# Fitting a minibinder to the charged helices of a DUF1090 protein

A surface crowded with lysine, arginine and carboxylates poses an awkward problem in recognition. Charged groups are already well solvated by water, and a side chain that approaches an opposite charge may also approach a like one. The DUF1090 family protein from Arsenophonus nasoniae presented such a surface, interspersed with nonpolar side chains, to a 63-residue minibinder. All structures and binding effects described here were computed, and none was measured.

Target sequence: MKKLLLSFILSSMFTSNAIAEIQSCKEQKKDIESKLAIAKENKNIAAQNRLQLALHKVNIYCTEERQANRAKLNLNKKEQKVKDKEWDVEQAKHDLAEARLEGRQDKIRKKERKLKKNMLELENAKDELKNAKDDHKKLSNDLPY

Starting binder sequence: QPGISPVRLRKMAIREAKKALGGIGDAASDALDDLIDALNDLDDALQELDDQLFLYYPFYNDF

In silico complex, binder last:
């Protein structure tokens, strides 16, 4: 009960973020400037101060080389996540086979659900890897010669 | 540097620990399976949080 509720809540909170992208320095600046305009319109002085500081940090510290390196780090993360999910699927197949030899129908159904869940998670990880490859390609093209 | 992730290594260790407890009866084995599944779900949630912090905070891995 508690583990299913925790998994459900966390999964729904983060499902839309599976397609998040690494932003270029130009994209980060544009995003901060848009939020700053809203904070100014709303007369939100605290947000204005935070957003001015963020803009200053991007102007000083963000380089296209840094963003390309972050895209490569993210690509490496997603490659490892796919490998981990592939291992999870393989373990779920073994667990299902063991349950079938045991002949317990309740355990067989539980292991079938786990295998299906792990297979869906693997497909999501592969989609994330595809997006990470696209980000890496995009941000590597922005590097100066 | 190594080819195996800390996440996978931890999952392997938990599965080996369950094997070492063999012969504990069906009810205890089923409860341990449920606990292992809950721990793995928590680990997956923590990995997702780490991914969000990486994407949301551009300097996350610089500190």
């Amino acid at each position: 009960m508690k583990k299913l509720l925790l998994s459900f809540i966390l999964s729904s909170m983060f499902t839309s973020n599976a397609i998040a992208e690494i932003q270029s320095c130009k994209e980060q600046k544009k995003d901060i400037e848009s939020k700053l305009a809203i904070a100014k319109e709303n007369k939100n002085i605290a947000a204005q101060n935070r957003l001015q500081l963020a803009l200053h940090k991007v102007n000083i510290y963000c380089t296209e080389e840094r963003q390309a390196n972050r895209a490569k780090l993210n690509l490496n993360k997603k490659e490892q996540k796919v490998k981990d999910k592939e291992w999870d699927v393989e373990q779920a197949k073994h667990d299902l086979a063991e349950a079938r030899l045991e002949g317990r129908q309740d355990k067989i159904r539980k292991k079938e659900r786990k295998l299906k869940k792990n297979m869906l998670e693997l497909e999501n990880a592969k989609d994330e890897l595809k997006n990470a490859k696209d980000d890496h390609k995009k941000l590597s093209n922005d590097l100066p010669y | 540097q190594p080819g195996i992730s800390p996440v996978r290594l931890r999952k392997m260790a938990i599965r080996e620990a369950k094997k070492a407890l063999g012969g504990i009866g069906d009810a205890a084995s089923d409860a341990l399976d449920d606990l292992i599944d809950a721990l793995n779900d928590l680990d997956d949630a923590l990995q997702e949080l780490d991914d969000q912090l990486f994407l949301y905070y551009p300097f996350y891995n610089d500190f």

In the starting model, the binder's first helix lay against target W87 and nearby acidic residues, while its second presented carboxylates to a series of target lysines. A terminal loop reached target R66 and R70. Each round made substitutions in the current lead, initially this starting design, and was judged against it.

## Round 1: D33Q and L55M

With D33Q and L55M, predicted affinity was essentially unchanged. In the binder's second helix, Q33 only grazed target K111, where aspartate had formed a salt bridge. M55 kept leucine's contact with target I22 and also reached A20 and E21. The lost bridge was either dispensable or offset by other contacts.

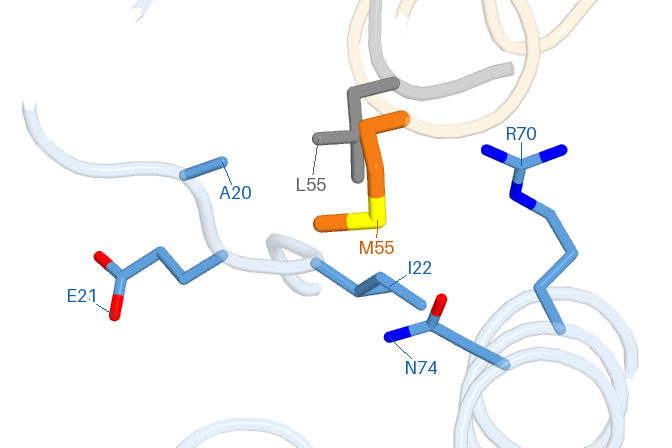
L55M near target A20, E21 and I22, with the old side chain in gray, the new one in orange and target residues in blue. Throughout, dashed lines are the polar contacts of just the one model drawn; the text counts only contacts that most of the models share.

## Round 2: D33N and P58V

Predicted affinity decreased with D33N and P58V. The substitutions removed the charge facing target K111 and a loop proline whose backbone had hydrogen-bonded to target R66 and R70. The variant could not be placed reliably on the target, leaving the cause unresolved.

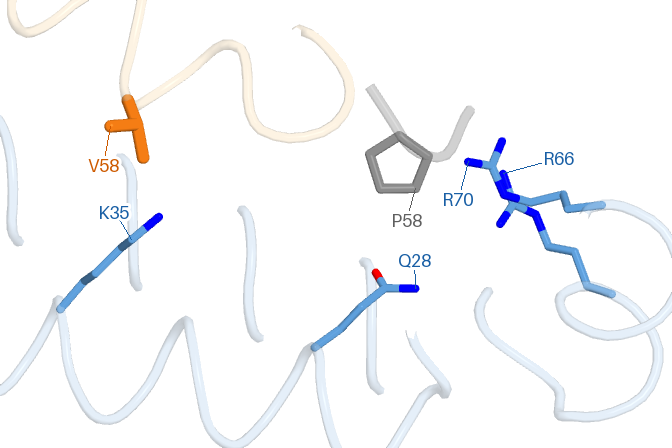
P58V, overlaid on the earlier design's pose, near target Q28, R66 and R70.

## Round 3: D50N and F54Y

Combining D50N and F54Y made little difference to predicted affinity. N50 lost the salt bridge to target K77. Y54 retained the backbone hydrogen bond to target R70 but not phenylalanine's packing against R70, L73 and N74. The binder shifted, pairing its D26 and D30 with target K107 and K110, which may have compensated.

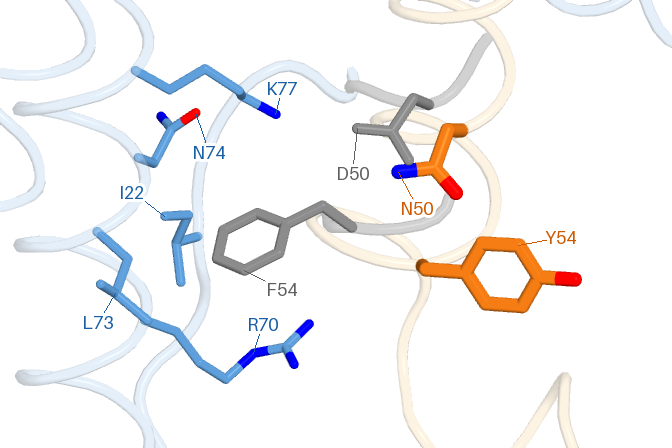
F54Y and D50N with target R70, L73, N74 and K77.

## Round 4: G3A

G3A left predicted affinity about level. Glycine and alanine alike only brushed target Q80 from the binder's opening loop, so the added methyl group had little to engage.

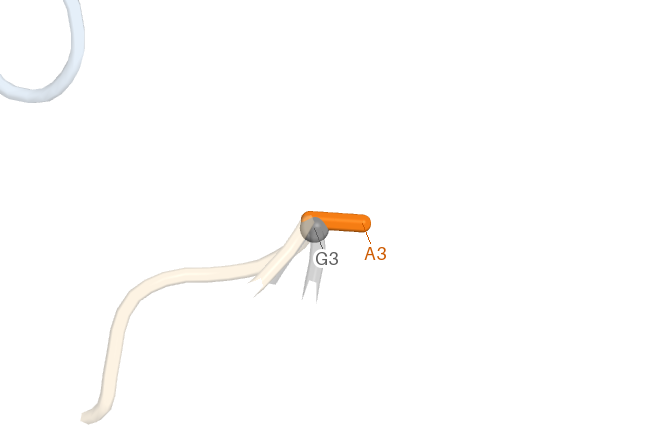
G3A, with no target residue close enough to be drawn.

## Round 5: D34E

No appreciable change in predicted affinity followed D34E. This second-helix position kept its salt bridge to target K110, whose flexible side chain presumably accommodated the longer acid.

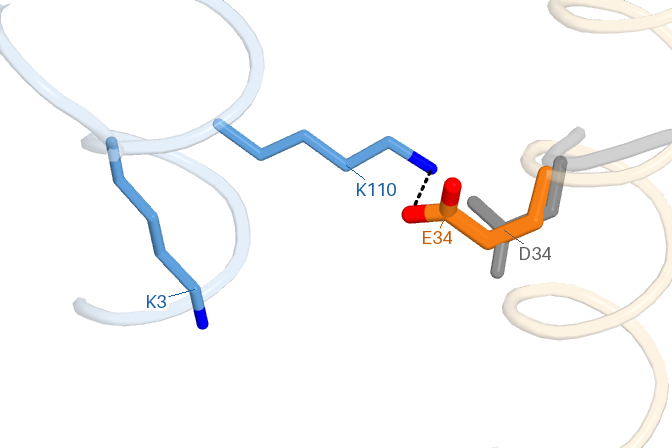
D34E with target K3 and K110.

## Round 6: D34F and E48F

Together, D34F and E48F decreased predicted affinity. Aromatic rings replaced the second-helix carboxylates that had paired with target K110 and K81. Lost charge or added bulk could have been responsible, but no dependable model of the complex emerged to distinguish them.

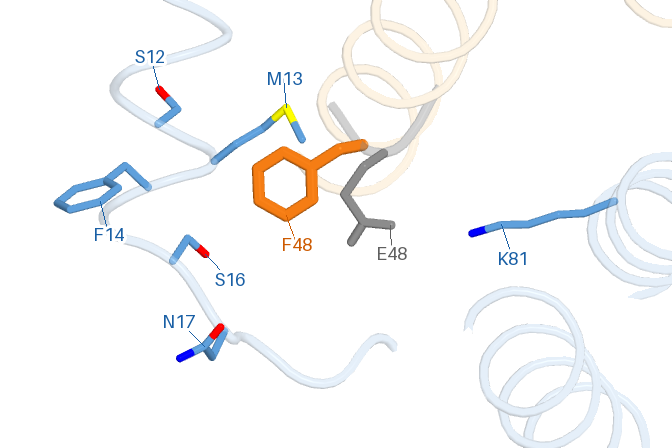
E48F near target M13, F14 and K81.

## Round 7: E48G

Predicted affinity held steady with E48G. Glutamate had packed against target F14 and paired with K81, but had also sat near the like charge of target E128. Glycine made no lasting contact, and the binder shifted much as in round 3. Attraction and repulsion at this position may have roughly cancelled.

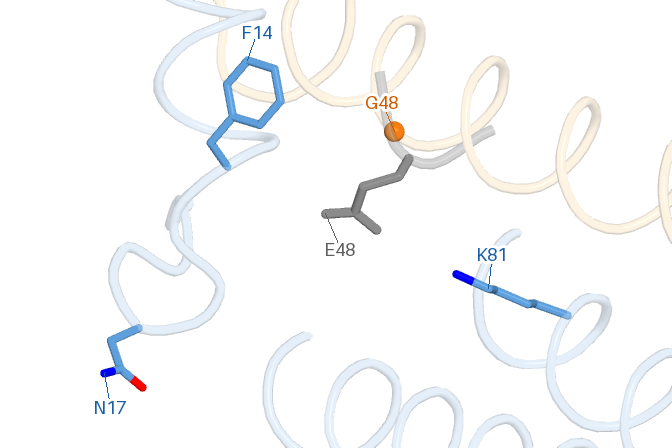
E48G near target F14, N17 and K81.

## Round 8: D33F and D51Q

D33F with D51Q produced a large decrease in predicted affinity, and the binding geometry became uncertain. D33 had paired with target K111, while D51, farther along the same helix, had engaged target K77, K78 and K81. Neutralizing the acid facing this cluster was a plausible cause, but its effect could not be separated from that of the new ring at 33.

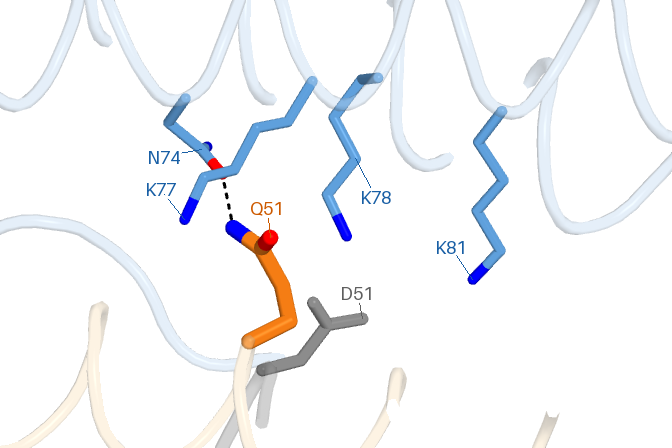
D51Q among target N74, K77, K78 and K81.

## Round 9: E48I

E48I had no clear effect on predicted affinity. Isoleucine exchanged glutamate's contacts for packing against target L10, and the binder again shifted. As with glycine, the result suggested that the bridge to target K81 from this position was expendable.

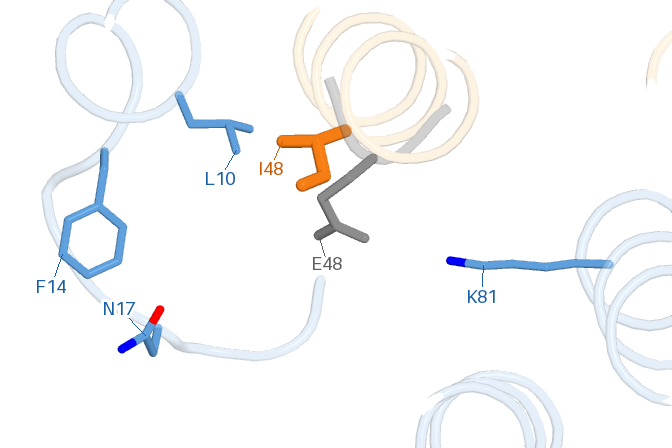
E48I near target L10, F14 and K81.

## Round 10: P58D

Predicted affinity increased with P58D, and this variant became the current lead. Proline had held target R66 and R70 through backbone hydrogen bonds. Aspartate formed a salt bridge with R70, packed against it and hydrogen-bonded to target Q28 and Q67. Neighboring binder F59 also gained packing against target K57 and V58.

A carboxylate suited this site chemically, since it could answer arginine's charge while accepting hydrogen bonds from glutamine amides. That combination probably explained the improvement, although releasing proline's constraint on the loop may have contributed.

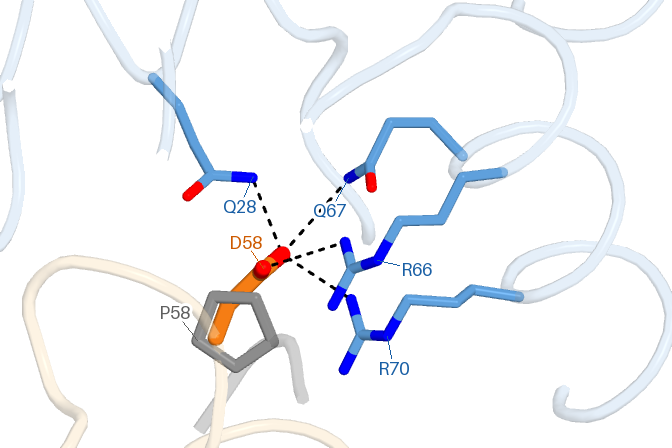
P58D with target Q28, R66, Q67 and R70.

## Round 11: D26K and D58N

Introducing D26K and D58N decreased predicted affinity. K26, in the second helix, packed against target R104 but brought like charges together where aspartate had scarcely made contact. N58 gave up the interactions with target Q28, Q67 and R70 for a hydrogen bond to Q23. Since asparagine resembles aspartate in size, this was consistent with a role for charge at 58, though repulsion at 26 could also explain it.

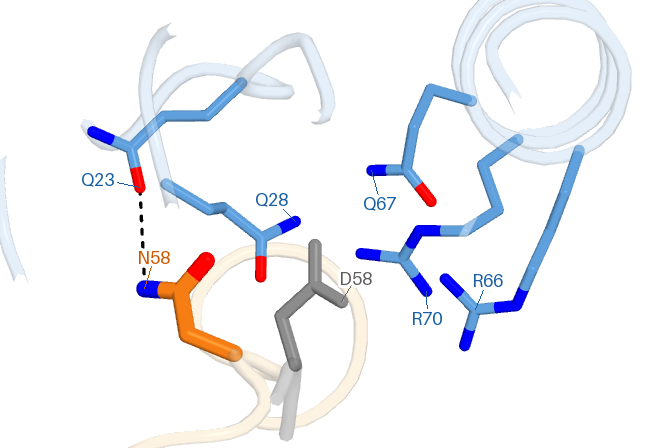
D58N near target Q23, Q28, Q67 and R70.

## Round 12: N61D

Predicted affinity hardly moved with N61D. Neither residue made a persistent target contact from this loop position, so the new charge apparently found no partner.

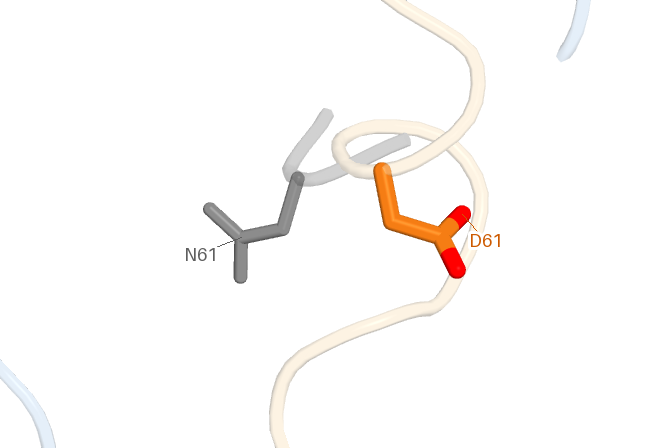
N61D, with no target residue within drawing range.

## Round 13: D34K and L53W

A decrease in predicted affinity accompanied D34K and L53W, both in the second helix. K34 lost the salt bridge to target K110 and barely reached that residue. W53, despite its larger surface, failed to keep leucine's packing against target I9. Either charge reversal or a poorly fitting ring might have been the cause.

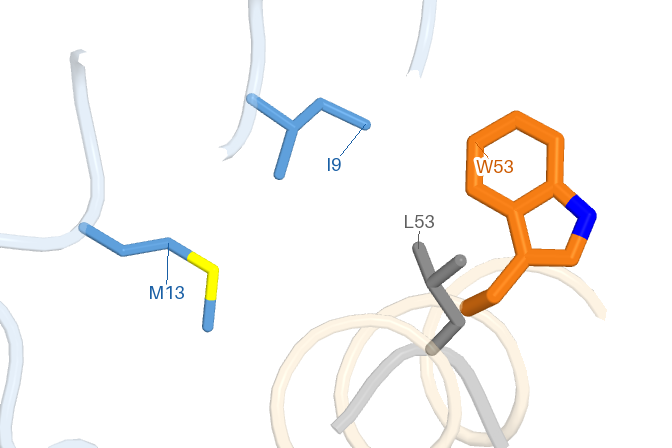
L53W near target I9 and M13.

## Round 14: D51E

D51E gave about the same predicted affinity. In the current lead, D51 paired with target K77; glutamate instead paired with K78 and K81, packed on K81 and approached the like charge of target E128. The lysine cluster appeared to accept either acid.

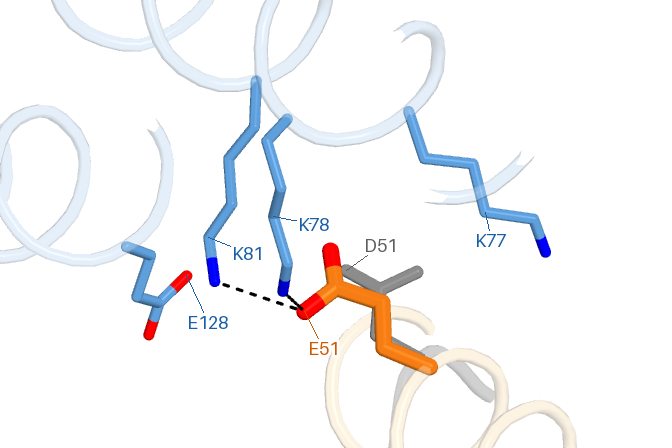
D51E with target K77, K78, K81 and E128.

## Round 15: D34A and D62E

The pair D34A and D62E left predicted affinity much as it was. Loop residue 62 kept its salt bridge to target K57, whereas A34 lost the one to target K110. That bridge thus seemed inessential, and its loss alone was unlikely to explain the declines in rounds 6 and 13.

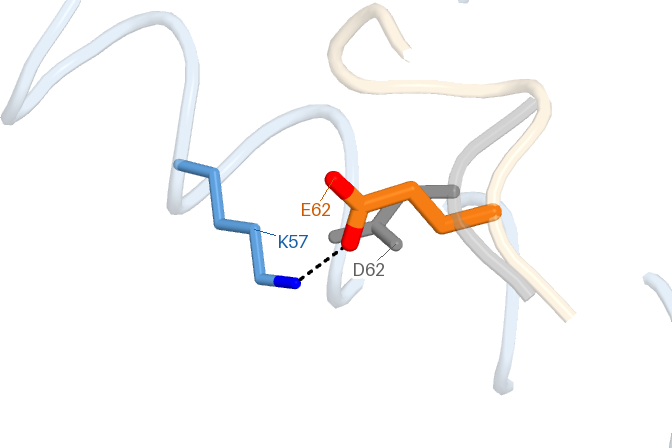
D62E with target K57.

## Round 16: I14R and F59L

I14R and F59L brought a large increase in predicted affinity, and both were carried into the current lead. Position 14, in the first helix, made no sustained target contact before or after. In the loop, F59 had packed against target K57, V58, Y61, C62 and R66, whereas L59 rested against Q28. Binder Y60 lost a hydrogen bond to target D31 and gained packing against A54.

The smaller leucine may have let the loop settle differently, and arginine may have favored the binder's own helix. The contacts did not account for so large a gain, and neither substitution was tested alone.

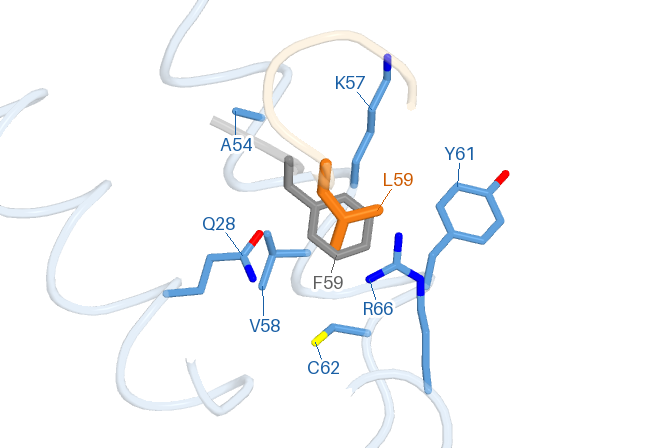
F59L near target Q28, K57, V58, Y61 and R66.

## Round 17: G3T

Predicted affinity stayed comparable with G3T, and the current lead was retained. Threonine, like glycine and alanine, only skimmed target Q80, suggesting that this loop position contributed little.

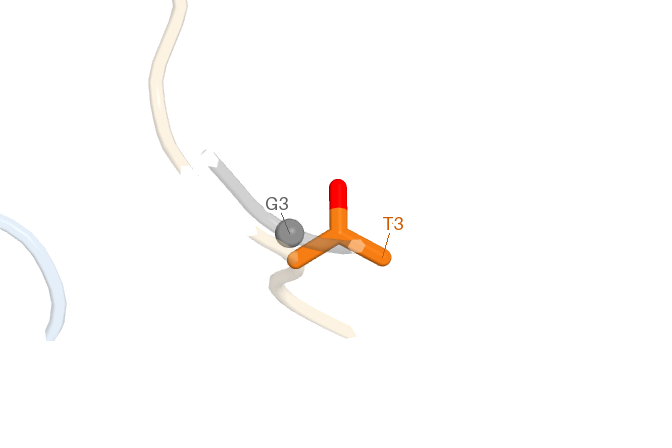
G3T, with no target residue near enough to be shown.

## The resulting design

The best design carried I14R, P58D and F59L. Its predicted affinity was far higher than that of the start, and its interface was modelled with confidence.

Final binder sequence: QPGISPVRLRKMARREAKKALGGIGDAASDALDDLIDALNDLDDALQELDDQLFLYYDLYNDF

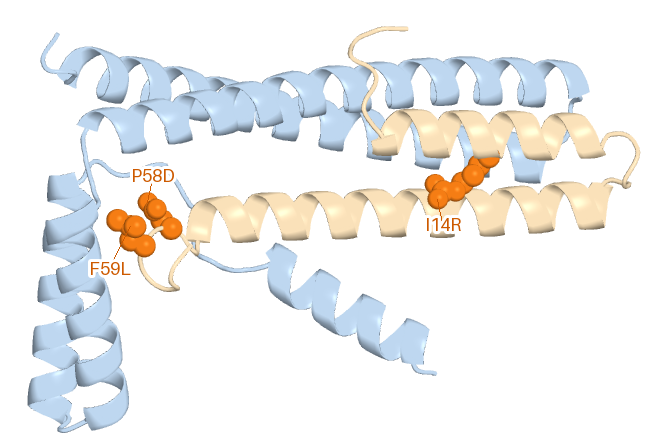
The final complex, with the target in pale blue, the binder in pale orange and side chains differing from the start as orange spheres.

## What the predictions favored at this site

The clearest preference was for a short acid at binder position 58, facing target R66, R70, Q28 and Q67. The predictions also favored leucine at 59 together with arginine at 14. Nearby, binder F54 packed against target R70, L73, N74 and K77, L55 against A20 and I22, and Y60 against I32 and A54, though tyrosine at 54 and methionine at 55 were tolerated in paired substitutions.

Along the second helix, the models placed binder acids at 30, 33, 34, 41, 44, 48, 50 and 51 against basic target residues. Several could be neutralized with little predicted cost, while 51 was tolerated as either aspartate or glutamate. On the first helix, binder R8, K11, M12 and R15 packed around target W87, with the basic residues pairing with target D84, D88 and D95. These positions were never varied, so their importance remained an inference.

The predictions argued against variants that put lysine at binder 26 or 34, put large aromatics at 33, 34, 48 or 53, neutralized 51, or placed valine or asparagine at 58. Each warning came from paired substitutions and so remained tentative. Overall, the models favored keeping the acidic face toward the target's lysines and arginines, with a loop carboxylate placed where it could both pair with a charge and accept hydrogen bonds.